# Substitutions in a minibinder against a Bradyrhizobium redoxin domain-containing protein

The target, a redoxin domain-containing protein from Bradyrhizobium, was represented by this sequence: MLQNNDVFPALIFARVSGGEIHLPADLAGWFGVVLFHRGSWCPYCNAQLAAFARAADKFAAEGIKVVSVSVDDREKSEMLVEQHKLGFPVAYGANARAVSAVTGAFVNDDPVCLQATGFILNPEGRVVTAVYSTRAIGRLMPDDVLGFVRHLKSLVRK

The starting design was a 63-residue minibinder: MKEKLIKKIRELIKRLKNGEVPKSIKIYDEDGKLILYFRSLPEEDFRKMFINILKEVIKEIEQ

Backbone model:
């Protein structure tokens, strides 16, 4: 599992909108939220992603970028983007076991998927929050991320 | 079985509200399998986030 202040591991994913997502590099200079989710079939994952989409203006104001990752194929991931109007980068076709090996995220065996996992990264790409779940819930939500980032900023100003 | 786990999680929520500052939180099911592992920096600043996540875990168990 990733420890506090670890540099988030270098990972490359295919991006739904085209090209690649490079973590943590694409989040550098921003607070980053990395969401591993179980896939479009999971109601809790749908609810989480929809909540993050609704927080887009608040996240932009606080300098927070979001990336989501799942094993879903491109078609399922495109449908998820359209359903919830996801404005943040969405990765598709992730190798659950390869991602687990470098991040410590849990894997479900049937269906094979990443379990719910959330990270908050500082602008240098270091882990400052990690939530590991072996199930559908127990995950980061936007208001907790906003409160966390605002608090961290207040400590730097003082 | 469910009632015992929920009671333990509620007791943990009370301890967090009363000022405990753990470095991490681990929750196990009745079979000893890990459900949730959560940690944050700075550890003292995020009891509210821990409490919110624990409340969601209770909701899942009750369903």
């Amino acid at each position: 599992m990733l420890q506090n202040n670890d540099v988030f591991p270098a990972l490359i994913f295919a991006r739904v909108s085209g090209g690649e997502i490079h973590l943590p590099a694409d989040l550098a200079g921003w607070f980053g939220v990395v969401l591993f989710h179980r896939g479009s079939w999971c109601p809790y994952c749908n609810a989480q992603l929809a909540a993050f989409a609704r927080a887009a203006d608040k996240f932009a104001a606080e300098g927070i970028k979001v990336v989501s990752v799942s094993v879903d194929d491109r078609e399922k991931s495109e449908m998820l983007v359209e359903q919830h109007k996801l404005g943040f980068p969405v990765a598709y076709g992730a190798n659950a076991r390869a991602v687990s090996a470098v991040t410590g995220a849990f894997v479900n065996d049937d269906p094979v998927c990443l379990q719910a996992t959330g990270f908050i990264l500082n602008p240098e790409g270091r882990v400052v929050t990690a939530v590991y779940s072996t199930r559908a819930i127990g995950r980061l939500m936007p208001d907790d991320v906003l409160g966390f980032v605002r608090h961290l900023k207040s400590l730097v100003r003082k | 079985m469910k009632e015992k786990l929920i009671k333990k999680i509620r007791e943990l929520i009370k301890r967090l509200k009363n000022g405990e500052v753990p470095k991490s939180i681990k929750i196990y099911d009745e079979d000893g399998k890990l459900i949730l592992y959560f940690r944050s920096l700075p550890e003292e600043d995020f009891r509210k986030m821990f409490i919110n996540i624990l409340k969601e875990v209770i909701k899942e168990i009750e369903q």

The site centred on a target strand, V127 to S133, which paired with the binder's second strand through backbone hydrogen bonds. Around it lay the target's N-terminus, a loop from T134 to M141, and a helix bearing D144, F148 and H151. The binder's second helix reached both that loop and that helix. Every structure described here, like every gain, loss or unchanged result, was a computational estimate and not a measurement. Each round modified the incumbent, the best design up to that point.

## Round 1: F38Q+S40H

F38Q+S40H left computed binding about the same, and the starting design remained the incumbent. In the binder's strand, glutamine kept the phenylalanine's contact with target V131 but not with T129. In the following loop, histidine preserved the serine's hydrogen bond to target T129 while losing those to N4 and V128. A new contact between binder P42 and target L155 may have compensated.

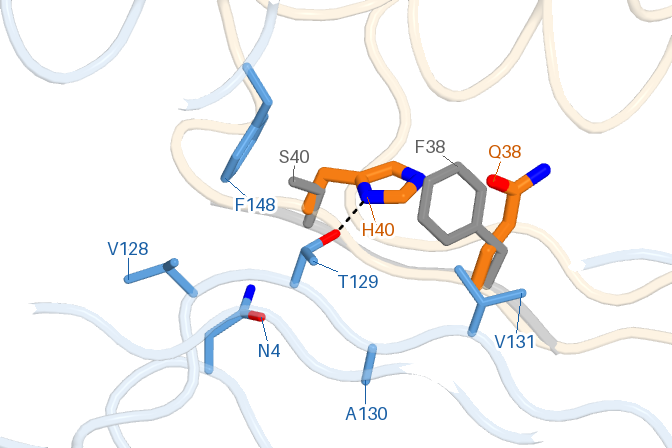
F38Q+S40H beside target N4, V128, T129 and V131, with old side chains in gray, new ones in orange and target residues in blue. Dashes in these pictures mark polar contacts in a single prediction; the text goes by what most predictions agree on, which may be fewer bonds.

## Round 2: E56Q

E56Q was predicted to bind more tightly and became the incumbent. The glutamate, on the binder's second helix, had no stable partner, whereas glutamine hydrogen-bonded to the backbone of target R139. An amide can donate a hydrogen bond to a backbone carbonyl and a carboxylate cannot, which probably explains the gain.

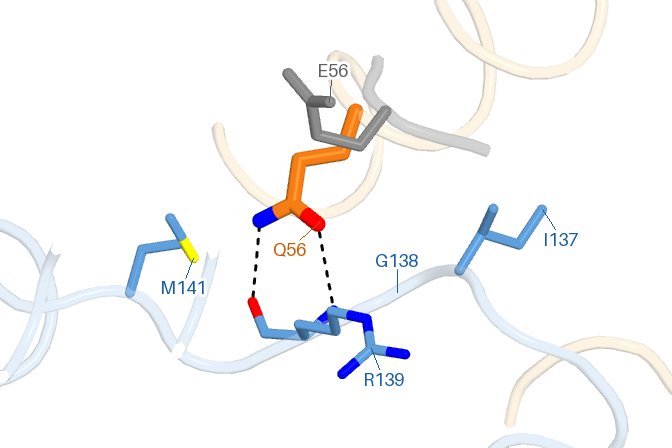
E56Q with target I137, G138, R139 and M141.

## Round 3: S40I+V57S

S40I+V57S brought a large predicted loss and was discarded. Binder S40 had hydrogen-bonded to target T129 and the V128 backbone, while binder V57 had rested against target I137. The variant could not be placed reliably on the target, so its contacts were unknown. Losing the loop's hydroxyl, making a hydrophobic helix position polar, or both could have been responsible.

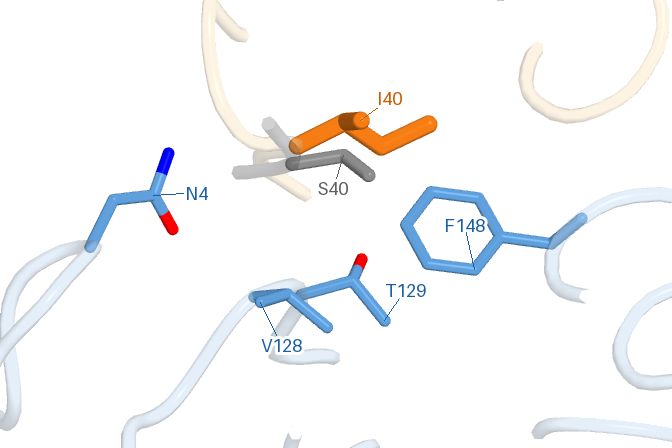
S40I with target N4, V128, T129 and F148.

## Round 4: D45Q

D45Q made no appreciable difference to predicted binding, so the incumbent stood. This binder helix position gave up its hydrogen bond to target H151 but still lay against that residue, and now reached target G147. Binder R39 gained a hydrogen bond to target Q3, and binder L41 a contact with target V128. The exchanges apparently balanced.

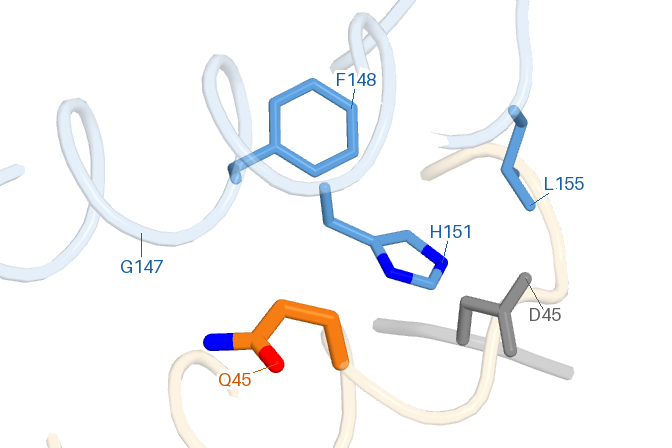
D45Q with target G147, F148 and H151.

## Round 5: L12I+E60Q

Computed binding went up with L12I+E60Q, and both substitutions were kept. Position 12, in the binder's first helix, had no lasting target contact in either form. At binder position 60, glutamine lay against target Y44 and I137 and traded the glutamate's hydrogen bond with Y44 for one to the target G138 backbone. Binder L34, I35 and Q56 also gained contacts along that target loop, although binder I53 left target V131. Closer engagement of the loop was a plausible cause, but neither substitution was tested alone.

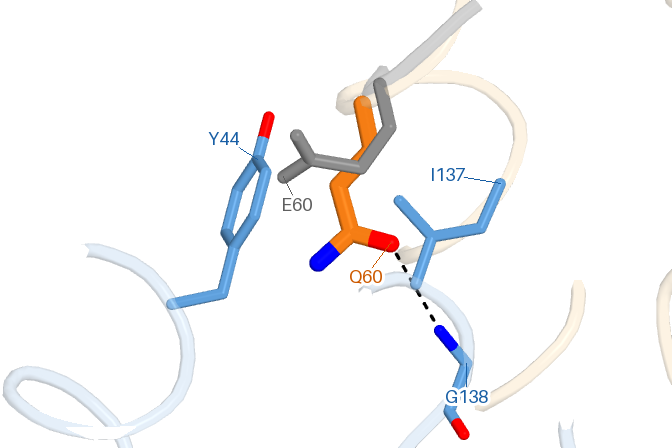
E60Q with target Y44, I137 and G138.

## Round 6: M49Y+I53M

M49Y+I53M was expected to be a weaker binder and was dropped. Binder M49 had lain against target T129, D144 and F148; tyrosine shifted to G147, F148 and H151. Binder position 53 moved from target G138 to V131, D144 and F148. The larger or longer side chains may have reseated the helix unfavorably, since binder L34 and I35 also lost contacts with the target loop, despite additions elsewhere.

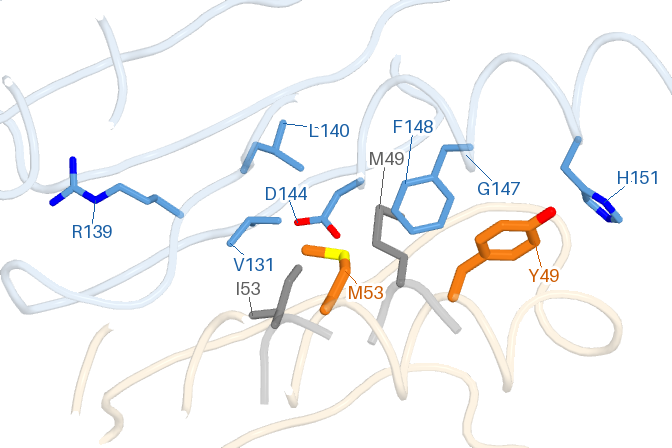
M49Y+I53M with target V131, D144, G147, F148 and H151.

## Round 7: R39Q+F46S

R39Q+F46S gave a predicted gain and was carried forward. Binder Q39 kept the strand pairing with target A130 and replaced the arginine's hydrogen bond to target Q3 with bonds to the side chain and backbone of target N4. Serine at binder position 46 only grazed target F148, where phenylalanine had made firm contact. The shorter amide may have suited the polar N-terminal segment, though the two effects could not be separated.

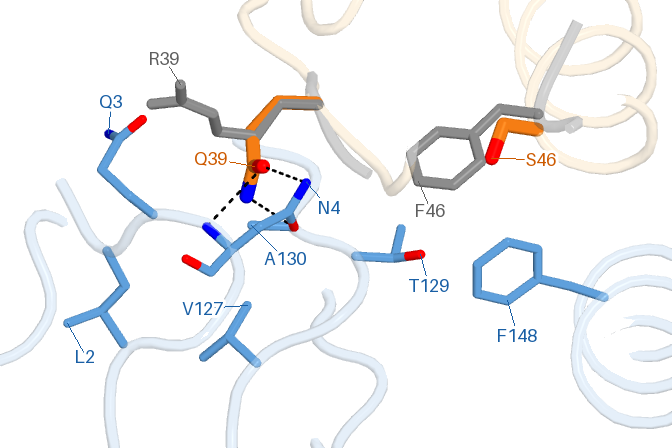
R39Q+F46S with target Q3, N4, A130 and F148.

## Round 8: L41Q+V57L

L41Q+V57L was predicted to bind far more weakly and was rejected. In the binder's loop, glutamine retained the leucine's contacts with target N4 and V128, including the backbone hydrogen bond, but lost target L152. Binder position 57 touched target I137 before and after. A polar amide on a largely hydrophobic patch, or crowding by the new leucine, could have been costly, but these modest contact changes did not explain so large a loss.

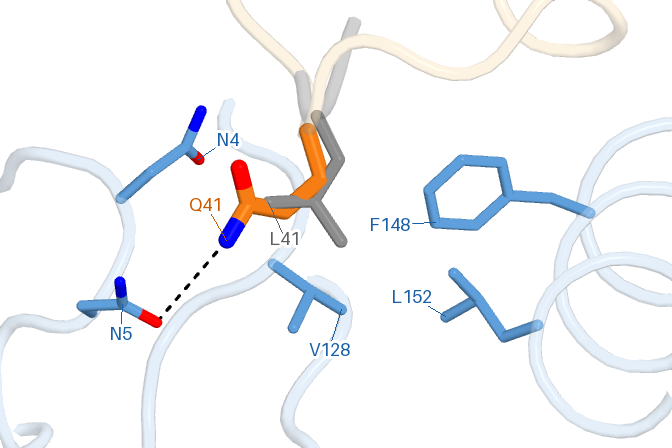
L41Q with target N4, V128, F148 and L152.

## Round 9: L36M+I53V

With L36M+I53V, computed binding went down sharply, and the incumbent was retained. Binder L36 had fitted against target S133 and G138, of which methionine kept only G138. Binder I53 had contacted target V131 and G138, whereas the smaller valine merely brushed G138 and R139. Together the substitutions probably loosened the packing where the binder's strand and helix met the target.

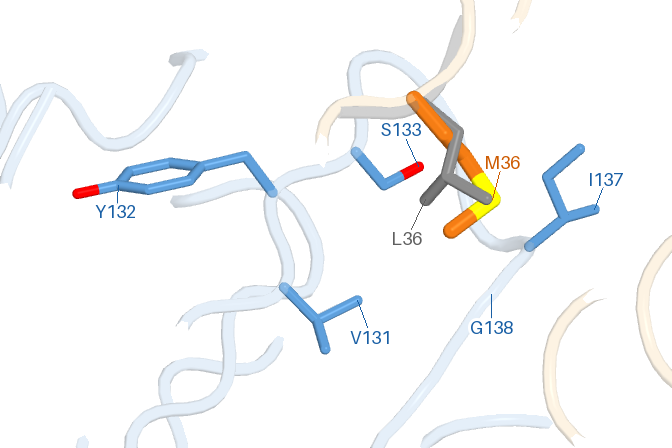
L36M with target V131, S133 and G138.

## Round 10: L36P+L41F

L36P+L41F was predicted to bind much worse and was set aside. Proline lost the leucine's contacts with target S133 and G138 and scarcely reached Y132, while neighbouring binder I35 lost a hydrogen bond to target T134. Phenylalanine stayed against target N4 and V128 but lost L152 and the backbone bond to V128. Proline lacks an amide hydrogen and may have distorted the strand, although the bulky ring could also have contributed.

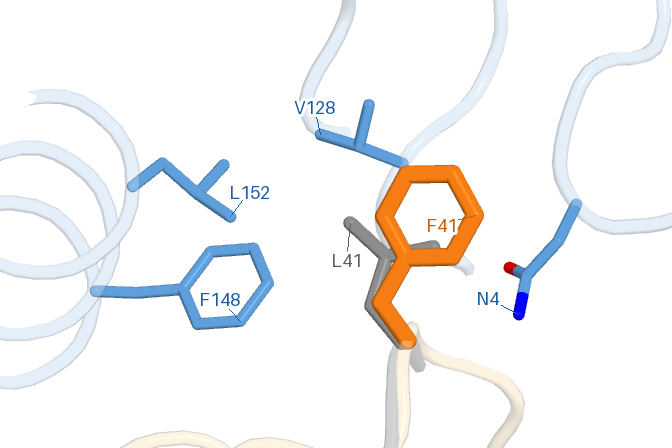
L41F with target N4, V128, F148 and L152.

## Round 11: I35V+Y37L

I35V+Y37L produced a predicted loss and was not kept. Valine reproduced the isoleucine's contacts with target T134 and R135. Leucine maintained the tyrosine's pairing with target Y132 but no longer reached target M1, and binder Q39 lost its bond to the target N4 backbone. This suggested a poorer hold on the N-terminus, without excluding a cost from valine.

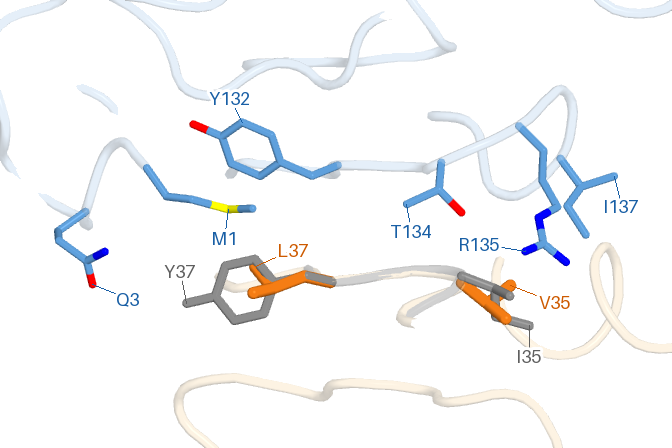
I35V+Y37L with target M1, Y132, T134 and R135.

## Round 12: F38M+D45Q

F38M+D45Q was expected to be a stronger binder and replaced the incumbent. Both positions kept their partners: target V131 for methionine, and target G147, F148 and H151 for glutamine. Binder L34 and I53 gained contacts with target T134 and R139, respectively, while binder L41 lost its backbone bond to target V128. These changes offered no clear explanation. Flexible methionine may have fitted better, but D45Q had been neutral only in an earlier background, so the credit remained shared.

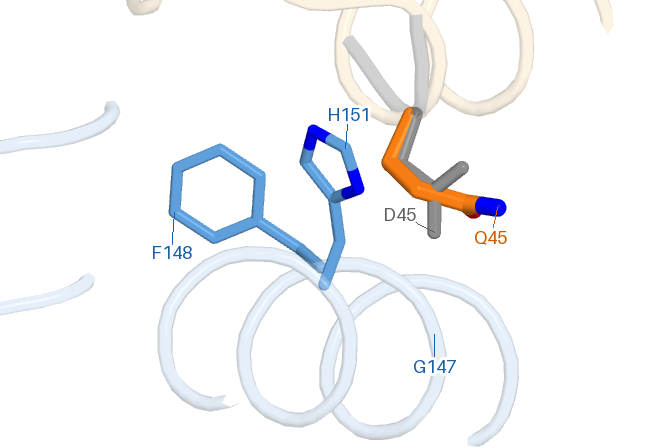
D45Q with target G147, F148 and H151.

## Round 13: V21L+L41P

V21L+L41P was predicted to bind better, and both substitutions were adopted. Binder position 21 made no persistent target contact before or after. Proline kept the leucine's contacts with target N4, V128 and F148, though not L152, so that contact was evidently dispensable. Binder Y37 gained a hydrogen bond to target Q3, while binder S40 lost those to target N4 and V128. Proline may have stiffened the loop in a useful shape, but the contacts alone did not account for the gain.

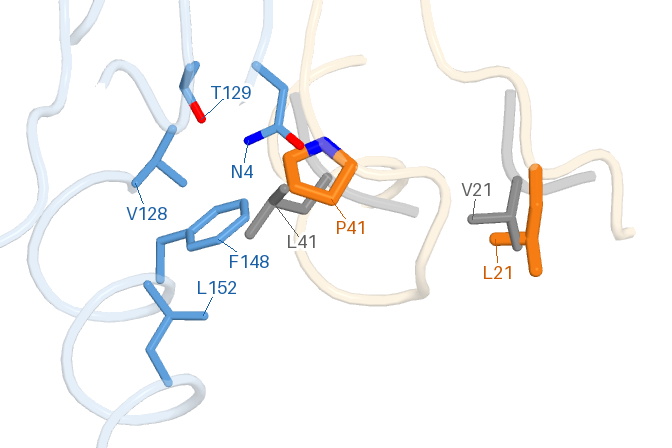
V21L+L41P with target N4, V128, F148 and L152.

## Round 14: Q39R+V57L

Computed binding went down with Q39R+V57L, leaving the incumbent in place. Arginine hydrogen-bonded to target Q3 instead of the N4 backbone, and binder Y37 lost its own bond to Q3. Binder position 57 only skimmed the target loop with either side chain. The result fitted a preference for glutamine at binder position 39, but V57L had also featured in the loss in round 8 and may have carried its own cost.

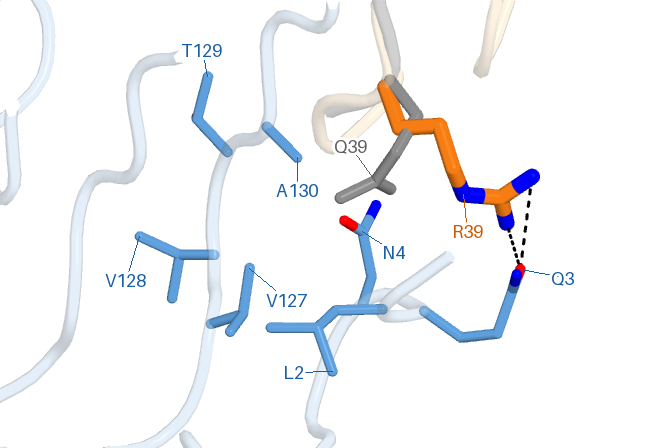
Q39R with target Q3, N4 and A130.

## Round 15: M49H+Q56E

M49H+Q56E was predicted to bind more weakly and was discarded. Histidine touched target F148 in place of the methionine's partners, target T129 and D144. Glutamate lost the glutamine's contacts with target G138 and R139, including the backbone hydrogen bond, and met M141 instead. Both changes plausibly hurt, in line with rounds 6 and 2.

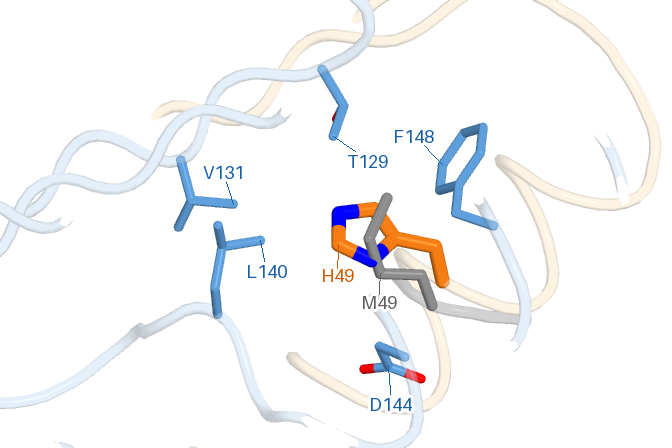
M49H with target T129, D144 and F148.

## Round 16: D29Y+Q56T

D29Y+Q56T led to a predicted loss and was not adopted. Tyrosine replaced the aspartate's salt bridge to target R135 with a hydrogen bond and side-chain packing. Threonine, probably too short to reach the target R139 backbone, had no stable partner, and binder Q60 lost its bond to target G138. Either the missing charge pair or the weaker hold on the loop backbone could have been responsible.

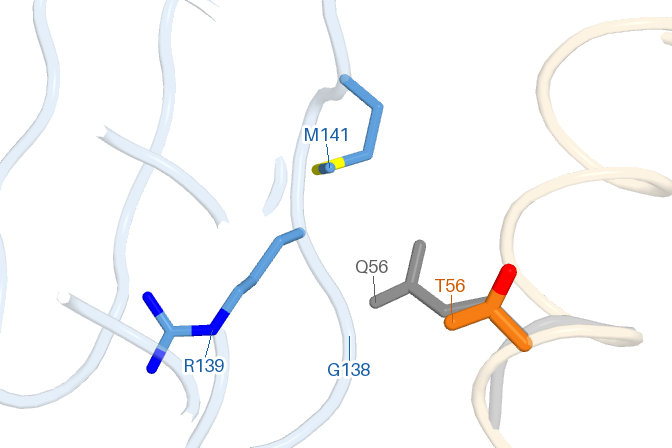
Q56T with target G138, R139 and M141.

## The final design

The best design emerged from round 13 and was predicted to bind far more tightly than the start. It carried L12I+V21L+F38M+R39Q+L41P+D45Q+F46S+E56Q+E60Q, and its interface was modelled with confidence.

Its sequence was: MKEKLIKKIREIIKRLKNGELPKSIKIYDEDGKLILYMQSPPEEQSRKMFINILKQVIKQIEQ

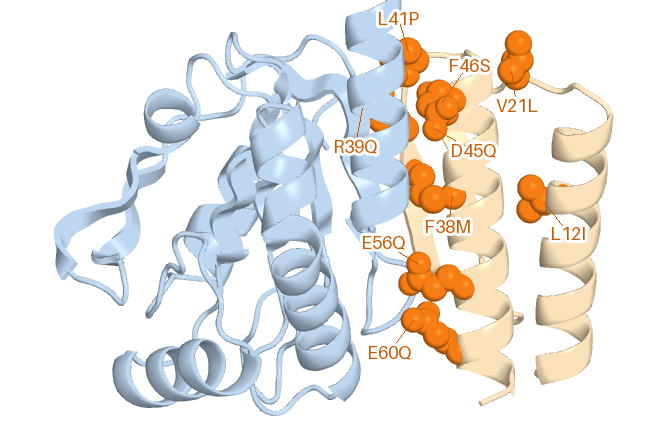
The final complex, with the target in pale blue, the binder in pale orange and side chains that differ from the start as orange spheres.

## What the target wanted from a binder

The predictions favored a binder strand whose positions 35, 37 and 39 paired with the backbone of target T134, Y132 and A130. Along it, they preferred leucine at 36 against target S133 and G138, tyrosine at 37 reaching target M1, and glutamine at 39 bonding to target N4. Methionine at 38 was well accommodated against target V131.

On the binder's second helix, they favored neutral amides at 56 and 60, long enough to reach the backbone of target R139 and G138, with hydrophobic methionine at 49 and isoleucine at 53. In the binder's loops, the best design had aspartate at 29 opposite target R135, serine at 40 bonding to target T129, and compact, nonpolar proline at 41.

Predicted losses accompanied proline or methionine at binder position 36, leucine at 37, isoleucine at 40, glutamine or phenylalanine at 41, aromatic rings at 49, replacement of I53 or V57, and removal of the charge at 29 or the amide at 56. Most of these preferences were inferred from paired substitutions; only glutamine at 56 gave a predicted gain on its own.